The surface this binder covers is mostly one helix of the target, rich in hydrophobic side chains and bordered by arginines, along with the loops and strands beside it. The target is a polyketide cyclase/dehydrase from Halococcus (possibly just one domain of it), and the binder is a helical minibinder of 63 residues. Every structure and binding effect described here is computed, not measured.

Target sequence: MDFEYRVRVAAPATDVFSFVADPRNDRQWKDRVVAVDEFDGGMAVGARWTRVVRTAGGRSENVEECTRYEAPTTFGYRTVVGRTPVEVTYTLATCDGETVVIYTGSMAFRGRMRVLAPFVRGRIERGIGSSVDRLVERFEPTTADRTDAAVSSEPAV

Starting binder: MAELSEEEQRRRALRAIEESKFSDKFLREMPAMLGEFIDDPSDDPDVVRLVRILRRKLRRRRR

In silico complex, binder last:
């Protein structure tokens, strides 16, 4: 299956790129990611990390490898060890002091997974969508930045 | 060009599993494979149906 998401994030491209291109941040925004291991912070083409994902049976691990790294505009990776390989690219562009993120990729269902693919496709798509929503929300202004939206339960002047 | 809808793909898969001559090993592995993507099947009735079919077939093959 192929996917493409286009979103606007209320932050400069350098900030958004630094966040999305560091897999140690994945647990903050990506669906069901609970840990990232075996990554020392040195991102470059060929760098690898182990992504740990929560499953119904506990946890599973995928090894990912960076395929593109052009800060602050392009980050890509592919699965090198895992049952359902993905290839993903983030493309970032500045627009009016904010960032447009194009999140594209593909996922291959292989062997026995093909029989299950129609049952998991919707959940995978919802997971990617909620991850993108969390990315946008991470950079949204807080309630403190909106004086006309002050919460009645907070001390206000 | 006639691409099958997701609903039709699910129906065909359920029928194939129900009528299939899959090995016991393959049937026992399906819940784990499904669980890699779905941590709570109760929010999708077709997934609930799939799980029920698998449980029924595995009970019939238990010794």
């Amino acid at each position: 299956m192929d996917f493409e998401y286009r979103v606007r994030v209320a932050a400069p491209a350098t900030d958004v790129f630094s966040f999305v291109a560091d897999p140690r941040n994945d647990r903050q925004w990506k669906d069901r990611v609970v840990a990232v291991d075996e990554f020392d912070g040195g991102m470059a083409v060929g760098a690898r990390w182990t992504r740990v994902v929560r499953t119904a049976g506990g946890r599973s691990e995928n090894v990912e490898e960076c395929t593109r790294y052009e800060a602050p505009t392009t980050f890509g990776y592919r699965t090198v060890v895992g049952r359902t390989p993905v290839e993903v690219t983030y493309t970032l562009a500045t627009c009016d002091g904010e960032t447009v993120v194009i999140y594209t990729g593909s996922m291959a269902f292989r062997g026995r997974m093909r029989v299950l693919a129609p049952f998991v496709r919707g959940r995978i798509e919802r997971g990617i969508g909620s991850s993108v929503d969390r990315l946008v929300e991470r950079f949204e202004p807080t309630t403190a930045d909106r004086t006309d939206a002050a919460v009645s339960s907070e001390p206000a002047v | 060009m006639a691409e099958l809808s997701e609903e039709e793909q699910r129906r065909r898969a359920l029928r194939a599993i129900e009528e299939s001559k899959f090995s016991d090993k393959f049937l026992r592995e399906m819940p784990a494979m499904l669980g890699e993507f779905i941590d709570d099947p109760s929010d999708d009735p077709d997934v609930v149906r799939l799980v029920r079919i698998l449980r029924r077939k595995l009970r019939r093959r238990r010794r």

In the starting model, binder helices 1 and 3 gather around target Phe119. Helix 2 runs past target Arg112, Met113 and Leu116, and its end, with the following loop, reaches target Ala56, Val120 and Ile124. Each mutant is built on the best design so far, the incumbent, and compared with it.

Binding after Glu36→Met is predicted to be stronger. Near the end of binder helix 2, the glutamate forms a salt bridge with target Arg83, lies against Thr55 and makes a backbone hydrogen bond to Arg32. Methionine gives up those polar interactions in this model, but stays against target Thr55 and Arg83 and reaches Ser60 too. An arginine has a hydrocarbon stem as well as a charged tip, so a flexible nonpolar neighbour may suit this spot better than a carboxylate that has to shed water. This mutant becomes the incumbent.

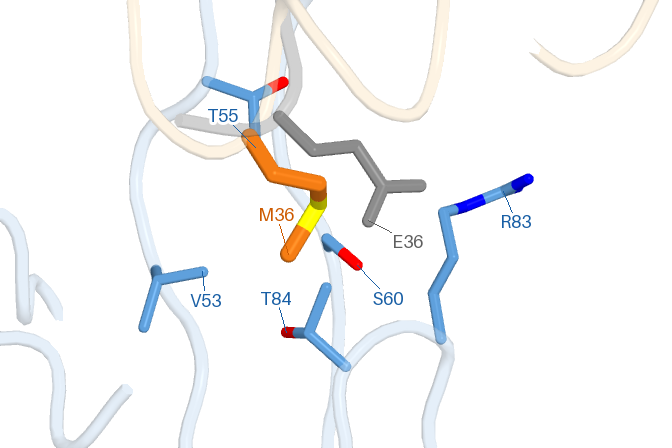
Glu36→Met, with the old side chain in gray, the new one in orange, and target Val53, Thr55, Ser60, Arg83 and Thr84 in blue. The close-ups each come from a single predicted structure, whose polar contacts are dashed; some don't hold up in repeat predictions, and the text doesn't count them.

Computed for Arg10→Gln: weaker binding to the target. The arginine, on binder helix 1, hydrogen-bonds to the backbone of target Pro118 and rests against Pro118 and Phe119. Glutamine does all the same things, so the contacts don't explain the loss. Arg10 stays.

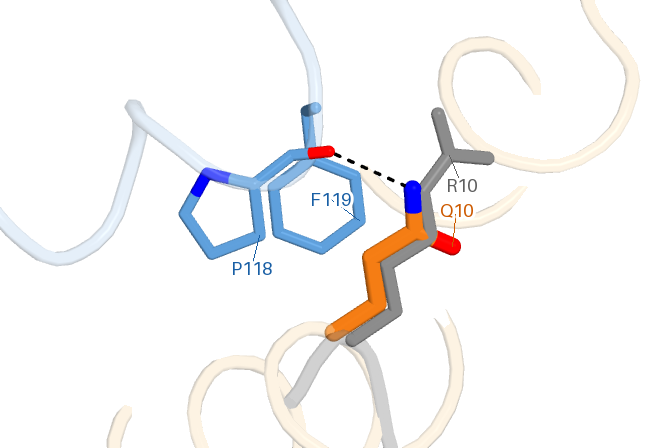
Arg10→Gln beside target Pro118 and Phe119.

For this binder, Leu50→Lys is predicted to hinder binding severely. The leucine on binder helix 3 sits against the ring of target Phe119, whereas the lysine mutant cannot be placed reliably, leaving no new contacts to interpret. A plausible reading is that a charged group is unwelcome in the nonpolar cluster around that ring.

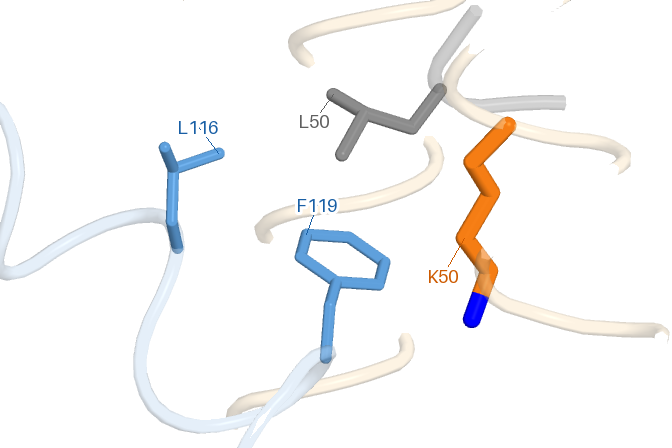
Leu50→Lys with target Leu116 and Phe119.

Modelled binding after Ile38→Arg is much weaker. In the loop after binder helix 2, isoleucine nestles against target Val120 and Arg123, while arginine only grazes target Arg32. Nearby, binder Phe37 loses target Phe109, binder Asp43 loses its salt bridge to Arg123, and binder Asp39 switches from target Arg54 to Arg123. The likely problem is the loss of a compact hydrophobic anchor, perhaps compounded by adding positive charge among arginines.

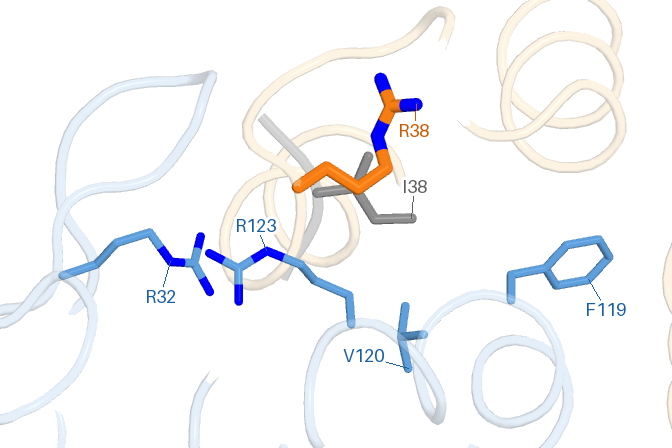
Ile38→Arg among target Arg32, Phe119, Val120 and Arg123.

Asp46→Leu is computed to give far weaker binding. The aspartate on binder helix 3 lies against target Phe119, and although leucine looks a natural partner for an aromatic ring, it hardly reaches it. Binder Gln9 loses its contact with target Pro118, binder Arg10 its hydrogen bond to that residue, and binder Asp39 its salt bridge with target Arg54. A new backbone hydrogen bond from binder Phe37 to target Arg123 does not compensate. Such scattered changes suggest that the binder sits differently as a whole.

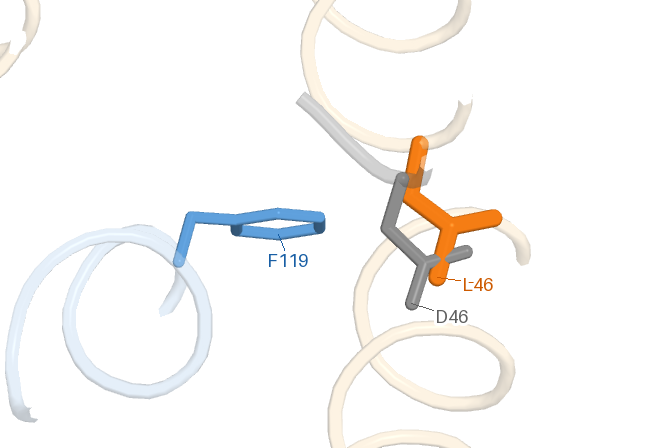
Asp46→Leu next to target Phe119.

For this binder, Asp43→Trp is expected to hinder binding. In the incumbent, this loop aspartate forms a salt bridge with target Arg123. Tryptophan leans on the same arginine without pairing with its charge, and binder Met36 slips off target Thr55. The added bulk seems a poor trade for the ion pair.

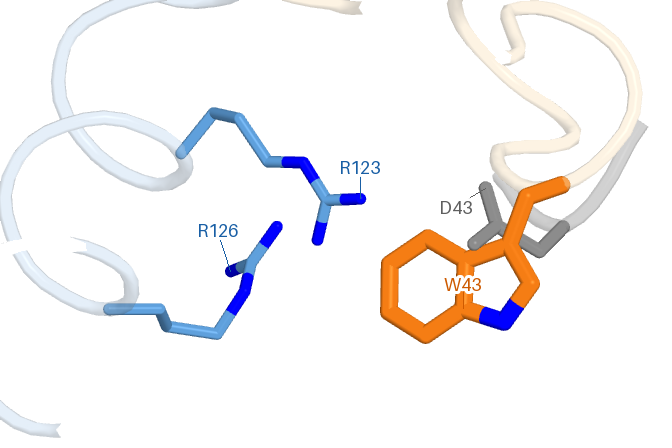
Asp43→Trp near target Arg123 and Arg126, with the old binder laid onto the new pose.

Binding after Ile38→Asp is predicted to be much weaker. The new residue looks well connected, with a salt bridge to target Arg123 and a main-chain hydrogen bond to Ala56. However, it abandons the isoleucine's contact with target Val120, and binder Met36 loses target Thr55. Both charges have now done badly at this loop position and both lose Val120, which points to hydrophobic packing as its real job.

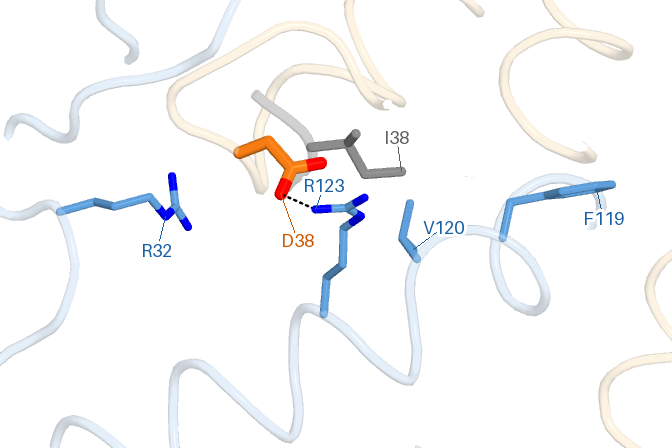
Ile38→Asp among target Arg32, Phe119, Val120 and Arg123.

Computed for Met30→Ile: essentially unaltered binding. On binder helix 2, methionine spans target Met113 and Leu116, while the shorter, branched isoleucine meets only Leu116. Binder Met36 also loses target Ser60. Apparently the extra reach matters little while a nonpolar side chain still meets the leucine. With nothing gained, the incumbent keeps Met30.

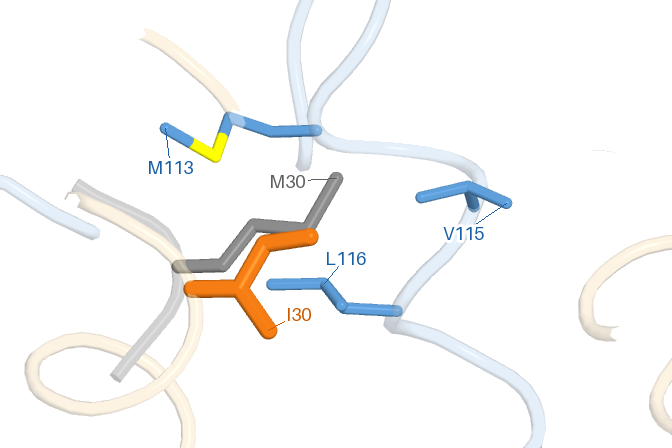
Met30→Ile facing target Met113, Val115 and Leu116.

For this binder, Met33→Ile is roughly binding-neutral in the prediction. One turn further along helix 2, methionine touches target Arg83, Thr84, Met113 and Leu116, of which isoleucine retains Thr84 and Leu116. Target Arg123 loses its contacts with binder Ile38 and Asp43 but gains a backbone hydrogen bond from binder Phe37, and binder Met36 leaves target Ser60. These changes may partly offset each other, though the contacts alone would suggest a loss. Met33 is retained.

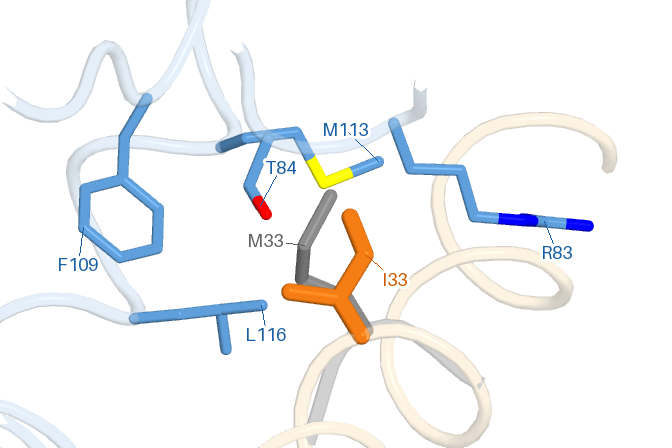
Met33→Ile with target Arg83, Thr84, Phe109, Met113 and Leu116.

Predicted binding after Phe37→Tyr is weaker. At the end of binder helix 2, phenylalanine occupies a largely hydrophobic pocket of target Thr84, Met107, Phe109, Val120 and Ile124. Tyrosine gains a hydrogen bond to Thr84, but loses Met107, Phe109 and the backbone hydrogen bond to target Arg32, while binder Met36 loses target Ser60. The hydroxyl's need for a polar partner probably keeps the ring from settling as well.

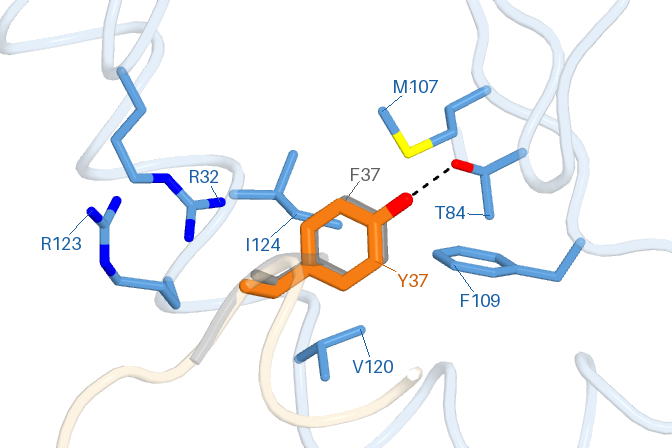
Phe37→Tyr amid target Thr84, Met107, Phe109, Val120 and Ile124.

Asp43→Ala is computed to weaken binding. Alanine makes no lasting contact from this binder loop, so the aspartate's salt bridge with target Arg123 disappears. Binder Asp39 picks up that arginine and binder Gln9 bonds to target Arg121, but binder Met33, Met36 and Ile38 lose target Leu116, Ser60 and Arg123, respectively. With a large and a small neutral replacement both falling short, the negative charge looks like the useful feature here.

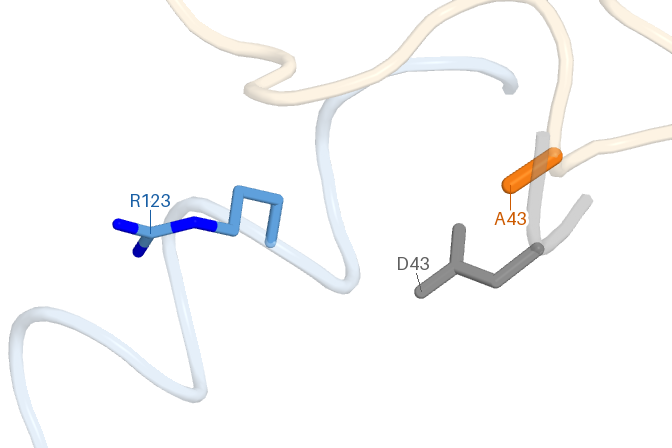
Asp43→Ala beside target Arg123.

For this binder, Phe26→Glu is predicted to help binding. The phenylalanine on binder helix 2 lies across target Arg112, Met113 and Val115. Glutamate lets go of Val115, keeps Met113 and forms a salt bridge with Arg112. Binder Glu29 also gains a salt bridge with target Arg83, though binder Met36 loses target Thr55. This edge of the site seems to reward complementary charge more than an aromatic ring. The mutant becomes the incumbent, now carrying Phe26→Glu/Glu36→Met.

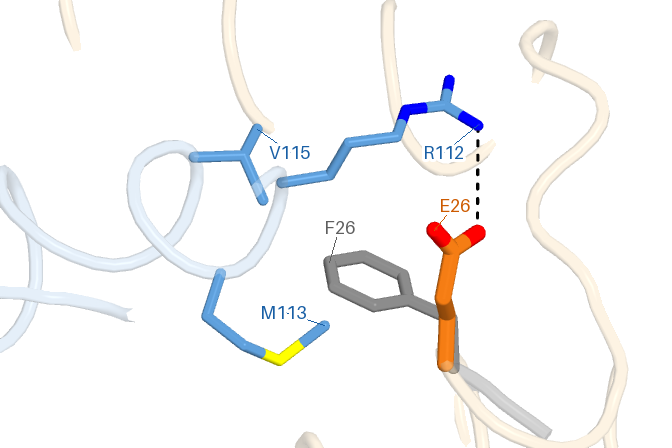
Phe26→Glu with target Arg112, Met113 and Val115.

Binding after Gly35→Ala is modelled as about the same. Late in binder helix 2, the glycine uses its backbone to hydrogen-bond with target Arg32 and the main chain of Ala56. Alanine preserves only the Ala56 bond, and binder Phe22 and Leu34 lose target Val115 and Leu116, respectively. There appears to be room for a methyl group but no benefit from it, so Gly35 remains.

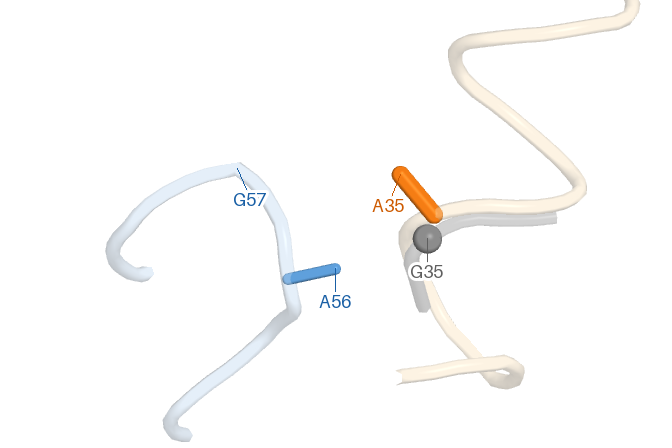
Gly35→Ala next to target Ala56 and Gly57.

Computed for Leu14→Ala: weaker binding to the target. Leucine on binder helix 1 presses against target Phe119, which alanine can scarcely reach. Binder Met36 regains target Thr55, but that is not enough. The simplest inference is that shortening this side chain leaves part of the ring uncovered.

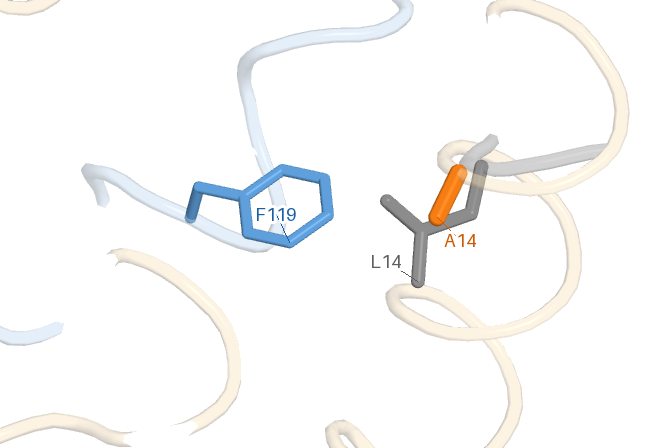
Leu14→Ala beside target Phe119.

For this binder, Leu50→His is expected to hinder binding greatly. Like leucine, histidine lies against target Phe119 from helix 3. Further away, binder Phe22, Glu29 and Met33 lose target Val115, Met113 and Thr84, respectively, while binder Met36 regains target Thr55. Together with the lysine result, this suggests that touching the ring is insufficient, and that leucine's nonpolar character or shape helps seat the whole binder.

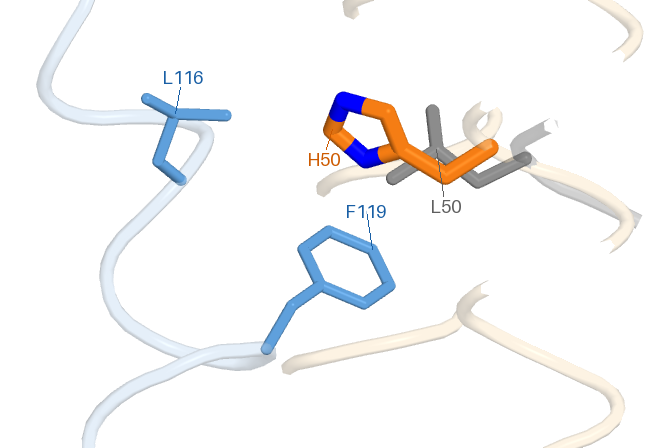
Leu50→His with target Leu116 and Phe119.

Binding after Gly35→Asn is predicted to be far weaker. Glycine's backbone hydrogen bonds to target Arg32 and Ala56 vanish, and asparagine merely brushes target Thr55 and Gly57. Binder Asp39 loses its salt bridge to target Arg54, and binder Phe22 leaves target Val115. Since alanine keeps the Ala56 bond and is tolerated, the larger side chain probably prevents the backbones from approaching closely.

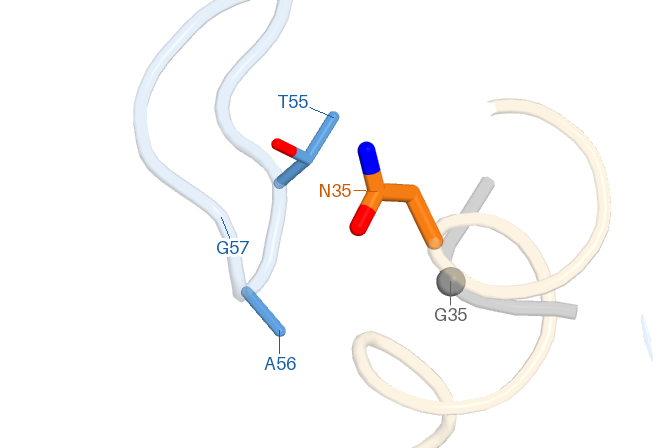
Gly35→Asn alongside target Thr55, Ala56 and Gly57.

Lys21→Asp leaves computed binding about unaltered. In the loop between binder helices 1 and 2, lysine makes a backbone hydrogen bond to target Arg112, whereas aspartate has only a glancing contact with it. Neither that bond nor the sign of the charge seems decisive, although their effects could cancel. Lys21 stays.

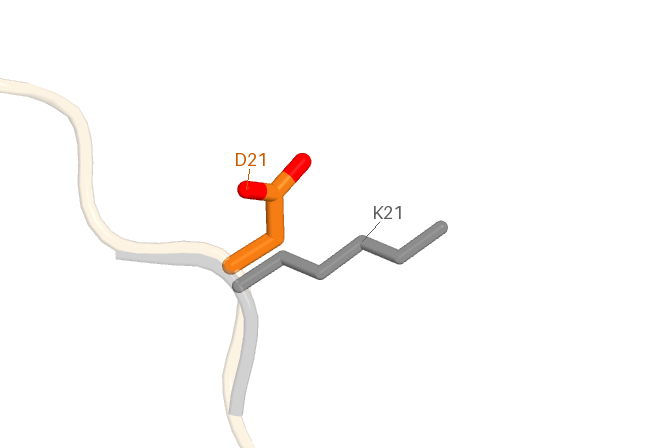
Lys21→Asp, with no target residue close enough to be drawn.

The best design overall is Phe26→Glu/Glu36→Met, which is predicted to bind far better than the starting binder and has a confidently modelled interface.

Final binder: MAELSEEEQRRRALRAIEESKFSDKELREMPAMLGMFIDDPSDDPDVVRLVRILRRKLRRRRR

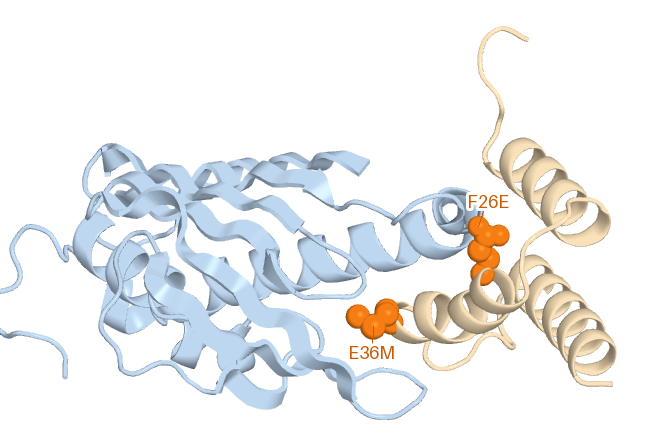
The whole final complex, with the target in pale blue, the binder in pale orange, and the changed side chains, Glu26 and Met36, as orange spheres.

What the predictions favor against this target is a well-fitted hydrophobic centre with acidic residues at selected edge positions. Around target Phe119, that means leucines at binder positions 14 and 50, with neither a shortened side chain at 14 nor a polar one at 50. Binder Arg10 and Asp46 are also worth keeping, though the reasons are less clear. Around target Val120, the preference is for an unsubstituted aromatic ring at binder position 37 and a branched hydrophobe at 38, where either charge is very costly. Binder position 35 should stay as small as glycine or alanine so that its backbone can meet target Ala56, and position 36 does better with methionine than glutamate. Binder positions 30 and 33 each accept isoleucine in place of methionine.

At the rim, the predictions favor binder Glu26 opposite target Arg112 and binder Asp43 opposite target Arg123. Avoid extending that logic into the centre, where a new hydrogen bond at binder position 37 or salt bridge at 38 comes with lost hydrophobic packing and weaker predicted binding.